Client: A tyrosine on one strand of my target, a DUF4136 domain-containing protein from Abyssibacter, has several side chains of a 77-residue minibinder gathered around it.

The target is: MSNRVRDGLLAVVVTLALAGCGHQEPPLSRMSELQMPPDDFAGVTHVEVYGNSDDLAGETGSEAVGAALQRLKIAGAAQYRYLSIEPAGTTFRVKVDLFTSEADAKEAFRGRHLPEALAMTESLPLGDDGFIVESIYAGVRSGRVTIEVRAVPPDARLRPFVTAYAAFLADIRAGKR

The starting binder is: MNKFSEKNAEEYLKNDELGKEARKLLVEYLKLKKEGASEEEIKEAFKKYNESVEKLDKSEEKFEKLYKESLKEENKK

Structure prediction before any mutation:
Amino acid sequence: MSNRVRDGLLAVVVTLALAGCGHQEPPLSRMSELQMPPDDFAGVTHVEVYGNSDDLAGETGSEAVGAALQRLKIAGAAQYRYLSIEPAGTTFRVKVDLFTSEADAKEAFRGRHLPEALAMTESLPLGDDGFIVESIYAGVRSGRVTIEVRAVPPDARLRPFVTAYAAFLADIRAGKR
Amino acid sequence: MNKFSEKNAEEYLKNDELGKEARKLLVEYLKLKKEGASEEEIKEAFKKYNESVEKLDKSEEKFEKLYKESLKEENKK
């Protein structure tokens, strides 16, 4: 039996979600908006900010800073460390890049993570593209945002951690945050 | 305002290059595991990866120091 009512509802939900993702520009005015709250992942206590370009809309800053970031095709950048609750003492080290466009993010993500390791990394169904290497290293692209996460030392919680971060980024795109 | 200084941006570029090296070493580690290399060869490859992560740590520490200096300069305005 055809589930035409369910198919129609699913199509409506998918359409609304895509439309909601298209309205994320105002929530991304500052890099700090891409910092996942520690409470989104049980098992970390706080986040340390190692650097944040922060002012996406205020490109009136240094031309030298703009030129350097432009070489990487990024509009903003941040580095965070999420300190795990003992027993292992693992730090999840997160690098966040906001690219000037989704095409730039896709090219950079593939160029940095996939071509040389394609047959040796596990794909993750997270964001628009994702991968994980054992309990060591993972990456996700969500639109024009990429995150790269290293677990130091390696920790099995890397997968759920990157999953939580991807969900946070999806919420940002949907205007839920 | 929490803007990067010019020195922050230059260090971020260096950090990006160090990240490429760490990824390359991780791939080499994976290749050895999939090819069934000896435990000794696999350990040595992972050690090289860890050494590259130590370079990333130093770059991140320098980046953090430069960021804090940038914040101090902004607060003087």
């Amino acid at each position: 039996m055809s589930n035409r009512v369910r198919d129609g509802l699913l199509a409506v939900v998918v359409t609304l979600a895509l439309a909601g993702c298209g309205h994320q520009e105002p929530p991304l005015s500052r890099m700090s908006e891409l910092q996942m709250p520690p409470d989104d992942f049980a098992g970390v206590t706080h986040v340390e900010v190692y650097g944040n370009s922060d002012d996406l809309a205020g490109e009136t800053g240094s031309e030298a800073v703009g030129a350097a970031l432009q070489r990487l095709k990024i509009a903003g950048a941040a580095q965070y460390r999420y300190l795990s609750i003992e027993p292992a003492g693992t730090t999840f080290r997160v690098k966040v890049d906001l690219f000037t466009s989704e095409a730039d993010a896709k090219e950079a993500f593939r160029g940095r993570h996939l071509p040389e390791a394609l047959a040796m990394t596990e794909s993750l169904p997270l964001g628009d593209d994702g991968f994980i290497v054992e309990s060591i290293y993972a990456g996700v692209r969500s639109g024009r945002v990429t995150i790269e996460v290293r677990a130091v030392p390696p920790d099995a919680r890397l997968r759920p951690f990157v999953t939580a971060y991807a969900a946070f980024l999806a919420d940002i795109r949907a205007g839920k945050r | 305002m929490n803007k990067f200084s010019e020195k922050n941006a230059e260090e971020y570029l260096k950090n990006d290059e160090l990240g490429k090296e760490a990824r390359k070493l991780l791939v080499e580690y994976l290749k050895l595991k999939k090819e069934g290399a000896s435990e000794e060869e696999i350990k040595e490859a992972f050690k090289k990866y860890n050494e590259s992560v130590e370079k990333l740590d130093k770059s991140e520490e320098k980046f953090e120091k430069l960021y804090k200096e940038s914040l101090k300069e902004e607060n003087k305005k």

Consultant: That is target Y50, which meets the binder's second helix. The structures and binding changes we discuss are all computed, not measured.

Client: The starting binder is our first baseline. Its loop residue K3 grazes the target, while E60 in helix 2 lies against target Y50 and pairs with R81. What affinity change is expected for K3->S/E60->D?

Consultant: None to speak of. S3 hydrogen-bonds to the backbone of target N52, and D60 keeps Y50 while switching to Q79 and R93, apparently an even trade. The baseline stays.

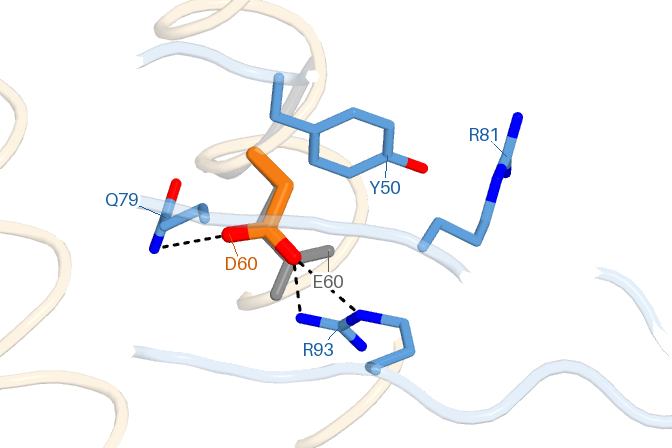
E60->D near target Y50, Q79, R81 and R93, with the old side chain gray, the new one orange and target residues blue. In every panel, a dashed line is a polar contact in that particular model; some don't hold up in repeat predictions, and the text doesn't count them.

Client: Binder E64 also rests on target Y50. Does E60->D/E64->S reduce predicted affinity?

Consultant: No, it raises it, and this mutant becomes the baseline. Both shorter residues still touch target Y50, D60 keeps the R81 salt bridge, and binder N2 gains hydrogen bonds to target N52 and D54. Less bulk may let the binder settle differently, but neither change is isolated.

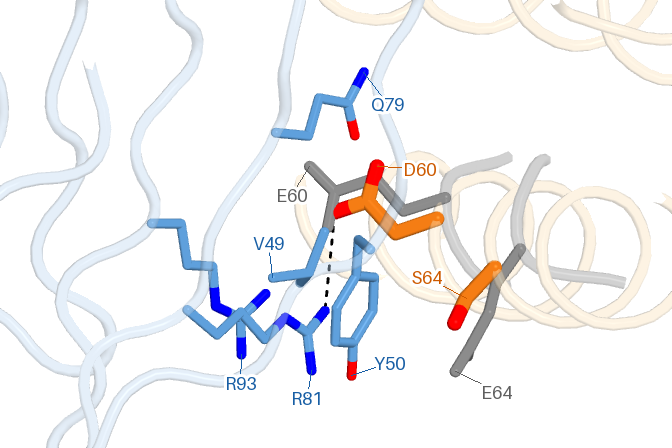
E60->D/E64->S beside target Y50, Q79, R81 and R93.

Client: In helix 2, D57 forms salt bridges with target R81 and R93, and Y67 covers the target strand from V49 to N52, hydrogen-bonding to N52. With D57->Y/Y67->M, would modelled binding get stronger?

Consultant: No, it would weaken instead. Y57 only leans on target R93, M67 finds no lasting partner, and the binder shifts. Losing the ring against the strand may contribute.

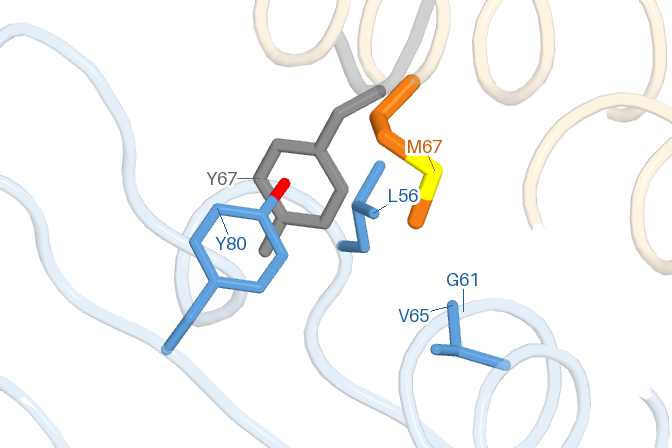
Y67->M, with the old binder overlaid on the new pose, near target L56, G61, V65 and Y80.

Client: In helix 1, E6 touches target G61 and N15 hydrogen-bonds to target Q79. If the baseline acquires E6->D/N15->F, which way would predicted binding move?

Consultant: Probably nowhere. D6 skims target T60 and G61, while F15 lies against Q79 and K95. Binder D60 picks up a hydrogen bond to Q79, perhaps compensating.

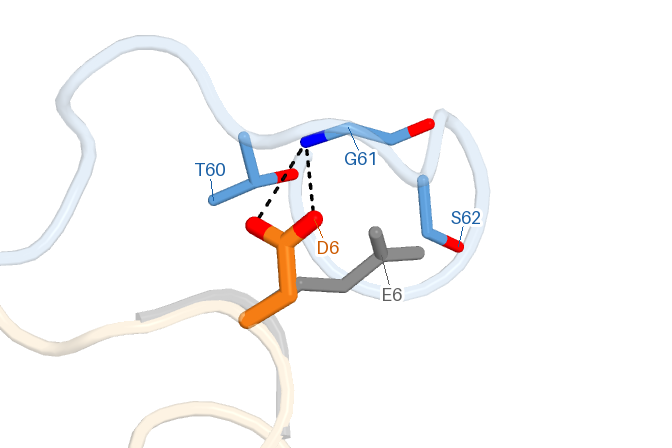
E6->D beside target T60, G61 and S62.

Client: Y29 in helix 1 hydrogen-bonds to target E134, and binder D57 has its arginine partners. Is the prediction tighter or looser after Y29->F/D57->P?

Consultant: Looser. F29 lacks the hydroxyl and hardly reaches target E134, while P57 meets Y50 in a shifted pose. Proline may also distort helix 2, though either change could be responsible.

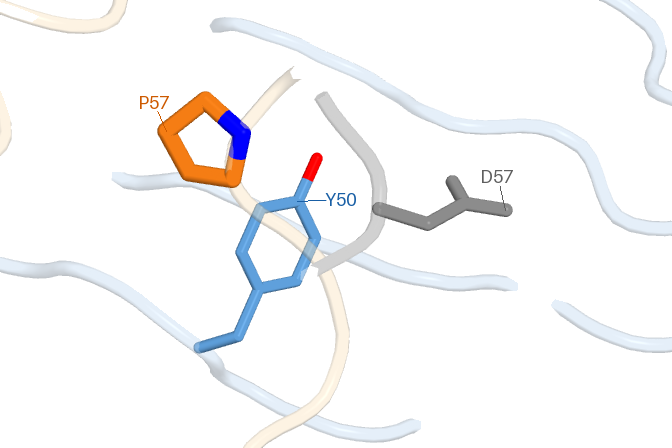
D57->P near target Y50, with the old binder overlaid on the new pose.

Client: Beyond Y29 and its bond to target E134, binder K34 rests on target M120. What affinity change is expected for Y29->W/K34->Q?

Consultant: Essentially none. W29 lies against target E134 and I136, and Q34 hydrogen-bonds to the M120 backbone. These contacts may offset the lost hydroxyl.

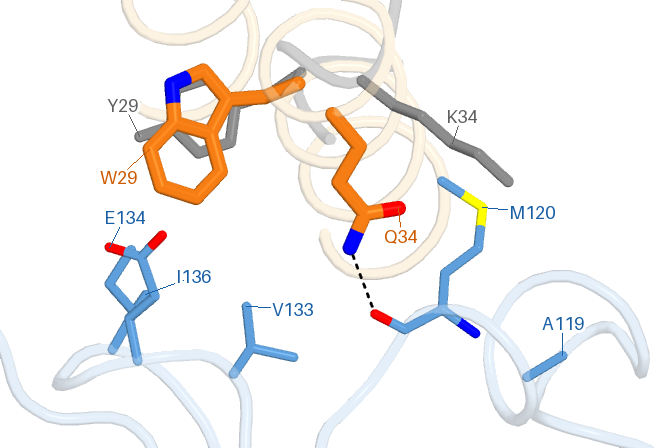
Y29->W/K34->Q with target M120, V133, E134 and I136.

Client: R23 in helix 1 pairs with target E148 but sits near the like-charged R112. Does R23->F/D57->H, which also replaces the salt-bridging aspartate, reduce predicted affinity?

Consultant: No, it leaves it about as is. The binder shifts, F23 nestles among target H113, A117, T121, F131 and Y137, and H57 just brushes R93. New packing and less repulsion plausibly balance the lost salt bridges.

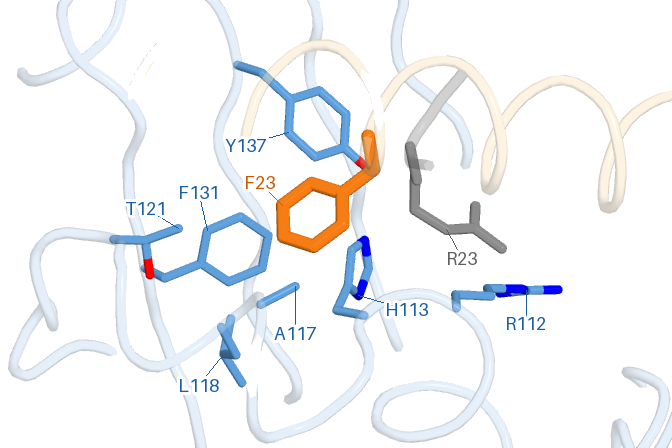
R23->F among target R112, H113, A117, F131 and Y137.

Client: A22 in helix 1 scarcely reaches target R150, and binder Y67 covers the Y50 strand. With A22->E/Y67->L, would modelled binding strengthen?

Consultant: No, it would weaken greatly. E22 gains a salt bridge to target R150, but L67 retains only G51. Branched leucine may cover this glycine-containing stretch less well than a flat ring, although E22 could share the blame.

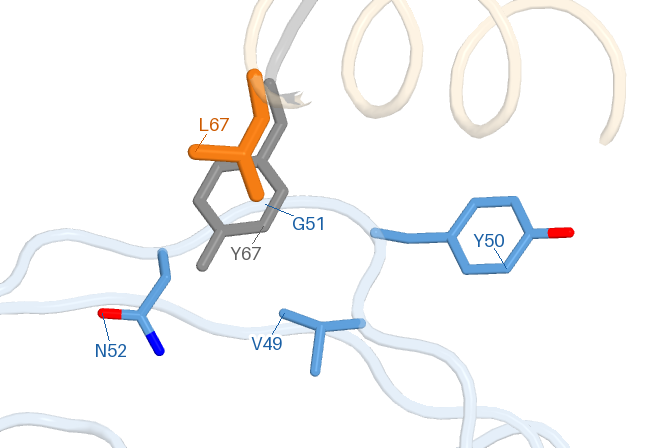
Y67->L against target V49, Y50, G51 and N52.

Client: Y12 in helix 1 sits among target L56, L72 and A77 and hydrogen-bonds to K95 and D97. Binder K3 grazes target S53 and E59. Where would K3->S/Y12->K move predicted binding?

Consultant: Most likely it stays flat. S3 makes little contact, while K12 touches target L72 and A77 and pairs with D97. Lysine's carbon chain and charged tip seem to stand in for the ring and hydroxyl.

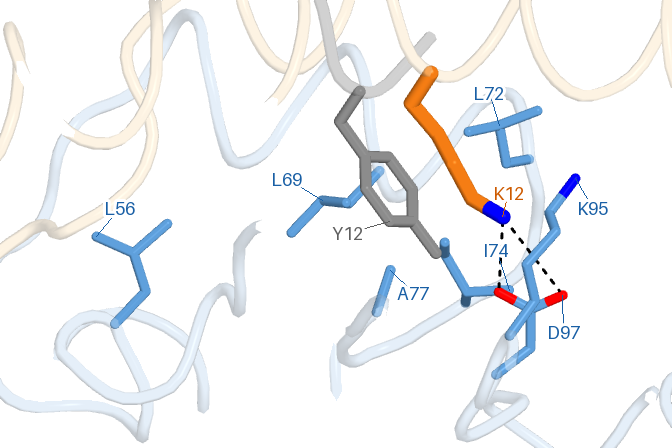
Y12->K among target L56, L72, A77, K95 and D97.

Client: E61 in helix 2 hydrogen-bonds to target Y50 and pairs with R81, while binder A22 sits at the fringe of target R150. Should I expect tighter or looser binding after A22->Y/E61->Y?

Consultant: Neither, really. In a shifted pose, Y22 lies against target Y137 and R150, while Y61 only skims Y50. A gain on one helix may cancel a loss on the other.

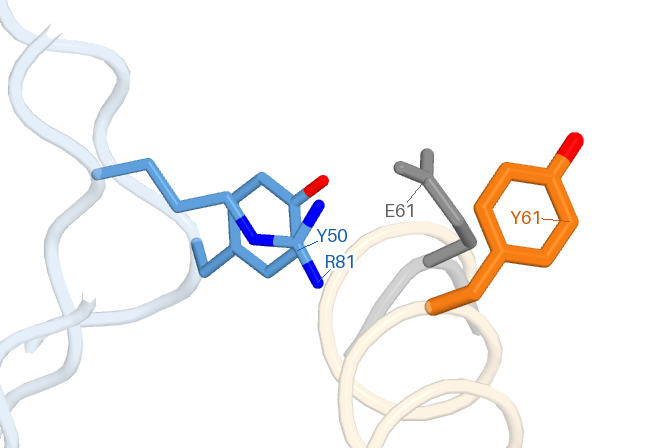
E61->Y beside target Y50 and R81.

Client: Binder S64 touches target Y50, and Y67 lies along the same strand. What is the expected affinity change for S64->E/Y67->F?

Consultant: Little or none. F67 still covers target G51 and N52, suggesting that a ring can suffice. E64 comes near the like-charged target E48, and binder D57 loses its salt bridges, so neither those nor the serine appear indispensable.

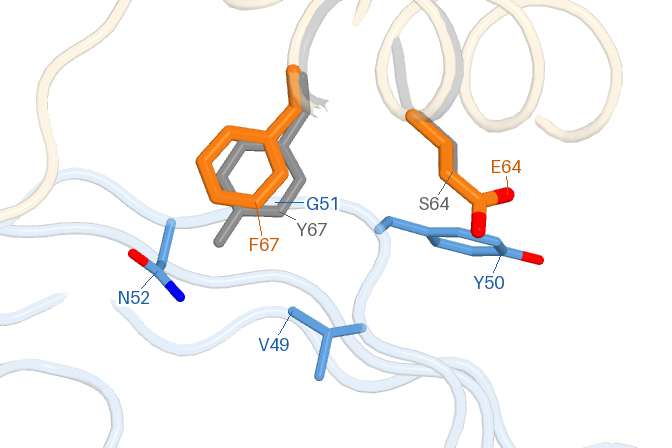
S64->E/Y67->F along target V49, Y50, G51 and N52.

Client: Binder loop residue F4 contacts target N52, S53 and L56, and binder Y12 bonds to target K95 and D97. Does F4->W/Y12->F reduce predicted affinity?

Consultant: Yes, it does. W4 keeps only target L56, and F12 touches L72 and Y80 without those hydrogen bonds. Since lysine is tolerated at 12, a polar tip reaching D97 may matter, but the bulkier W4 could also cost.

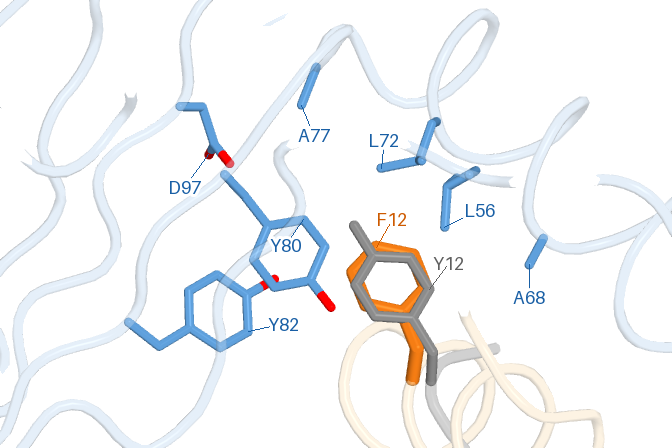
Y12->F among target L56, L72, A77, Y80 and D97.

Client: Binder K3 and A22 both make only glancing contact. If the binder carried K3->R/A22->Y, would computed binding get stronger?

Consultant: No, it would stay about the same. R3 pairs with target D54 and bonds to the S53 backbone, and Y22 meets Y137 and R150. However, R3 nears the positive target R30 and binder N2 loses hydrogen bonds, possibly cancelling the gains.

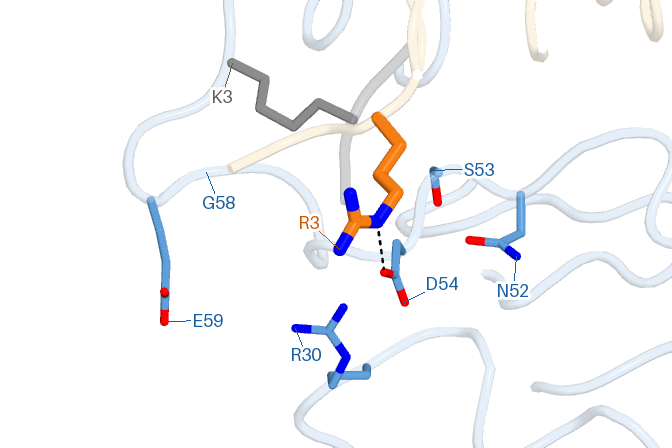
K3->R near target R30, S53, D54 and E59.

Client: N2 in the binder's loop hydrogen-bonds to target N52 and, through its backbone, to D54. N8 in helix 1 has no stable partner. Which direction would predicted binding take with N2->Q/N8->T?

Consultant: Upward, most likely, and this mutant becomes the baseline. Q2 rests on target N52 and keeps the D54 bonds, T8 remains unengaged, and binder S64 gains a hydrogen bond to the backbone of target Y50. These small differences don't clearly explain the gain.

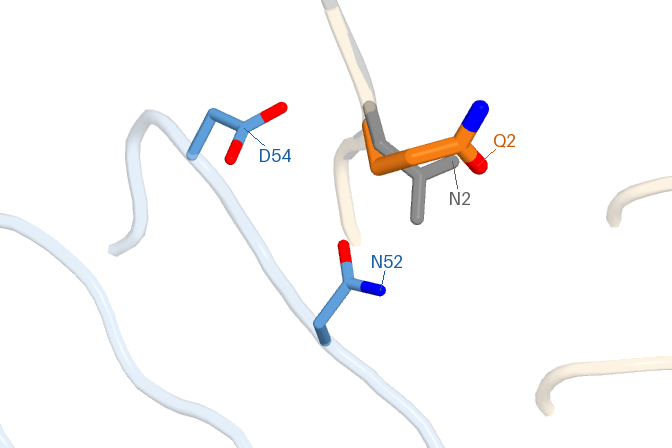
N2->Q beside target N52 and D54.

Client: Y49 in helix 2 touches target I136 and hydrogen-bonds to R150, and binder R23 still pairs with target E148. Is modelled binding tighter or looser after R23->F/Y49->I?

Consultant: Neither. F23 settles against target H113, A117, F131 and Y137, while I49 loses steady contact. Phenylalanine may be offsetting a loss, but it never appears alone.

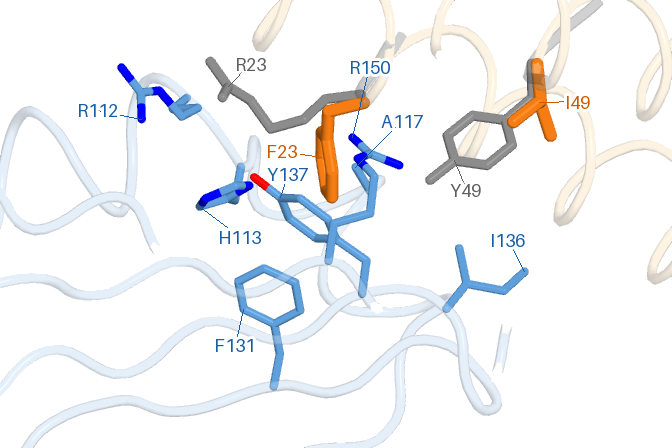
R23->F/Y49->I with target H113, A117, F131, I136, Y137 and R150.

Client: Which design comes out best?

Consultant: The one carrying N2->Q/N8->T/E60->D/E64->S, which is predicted to bind far better than the start.

Its sequence is: MQKFSEKTAEEYLKNDELGKEARKLLVEYLKLKKEGASEEEIKEAFKKYNESVEKLDKSDEKFSKLYKESLKEENKK

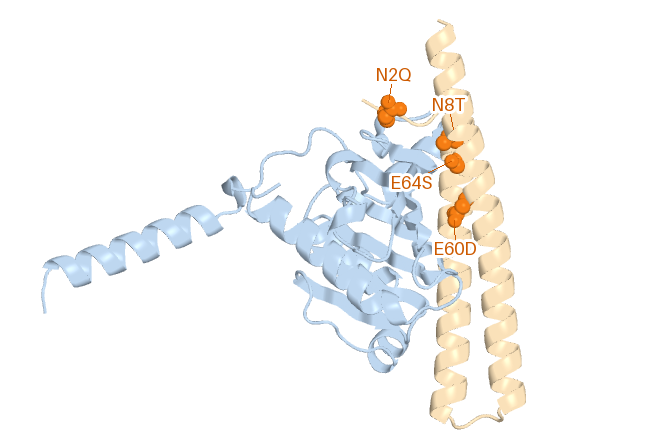
The final complex, with the target pale blue, the binder pale orange and side chains that differ from the start as orange spheres.

Client: So what does this target want from a binder?

Consultant: Along the target's Y50 strand, the predictions favor an aromatic ring at binder position 67, either tyrosine or phenylalanine. They also favor short polar residues at 60 and 64 together, and Q2 with T8, where the binder's opening loop bonds through its backbone to target D54. Every mutant has two changes, so preferences at single positions remain inferences.

Binder position 12 seems to need a nonpolar body for target L72 and A77 and a polar tip for D97. Binder L13, L26, L30 and F46 supply hydrophobic contact around target V65, M120, V133 and I136, though no mutant tests them. Position 23 accepts arginine or phenylalanine.

The predictions disfavor the pairs that put methionine or leucine at 67, proline within helix 2, or tryptophan at 4 with phenylalanine at 12. Nor do they reliably reward an added salt bridge when existing contacts are given up elsewhere.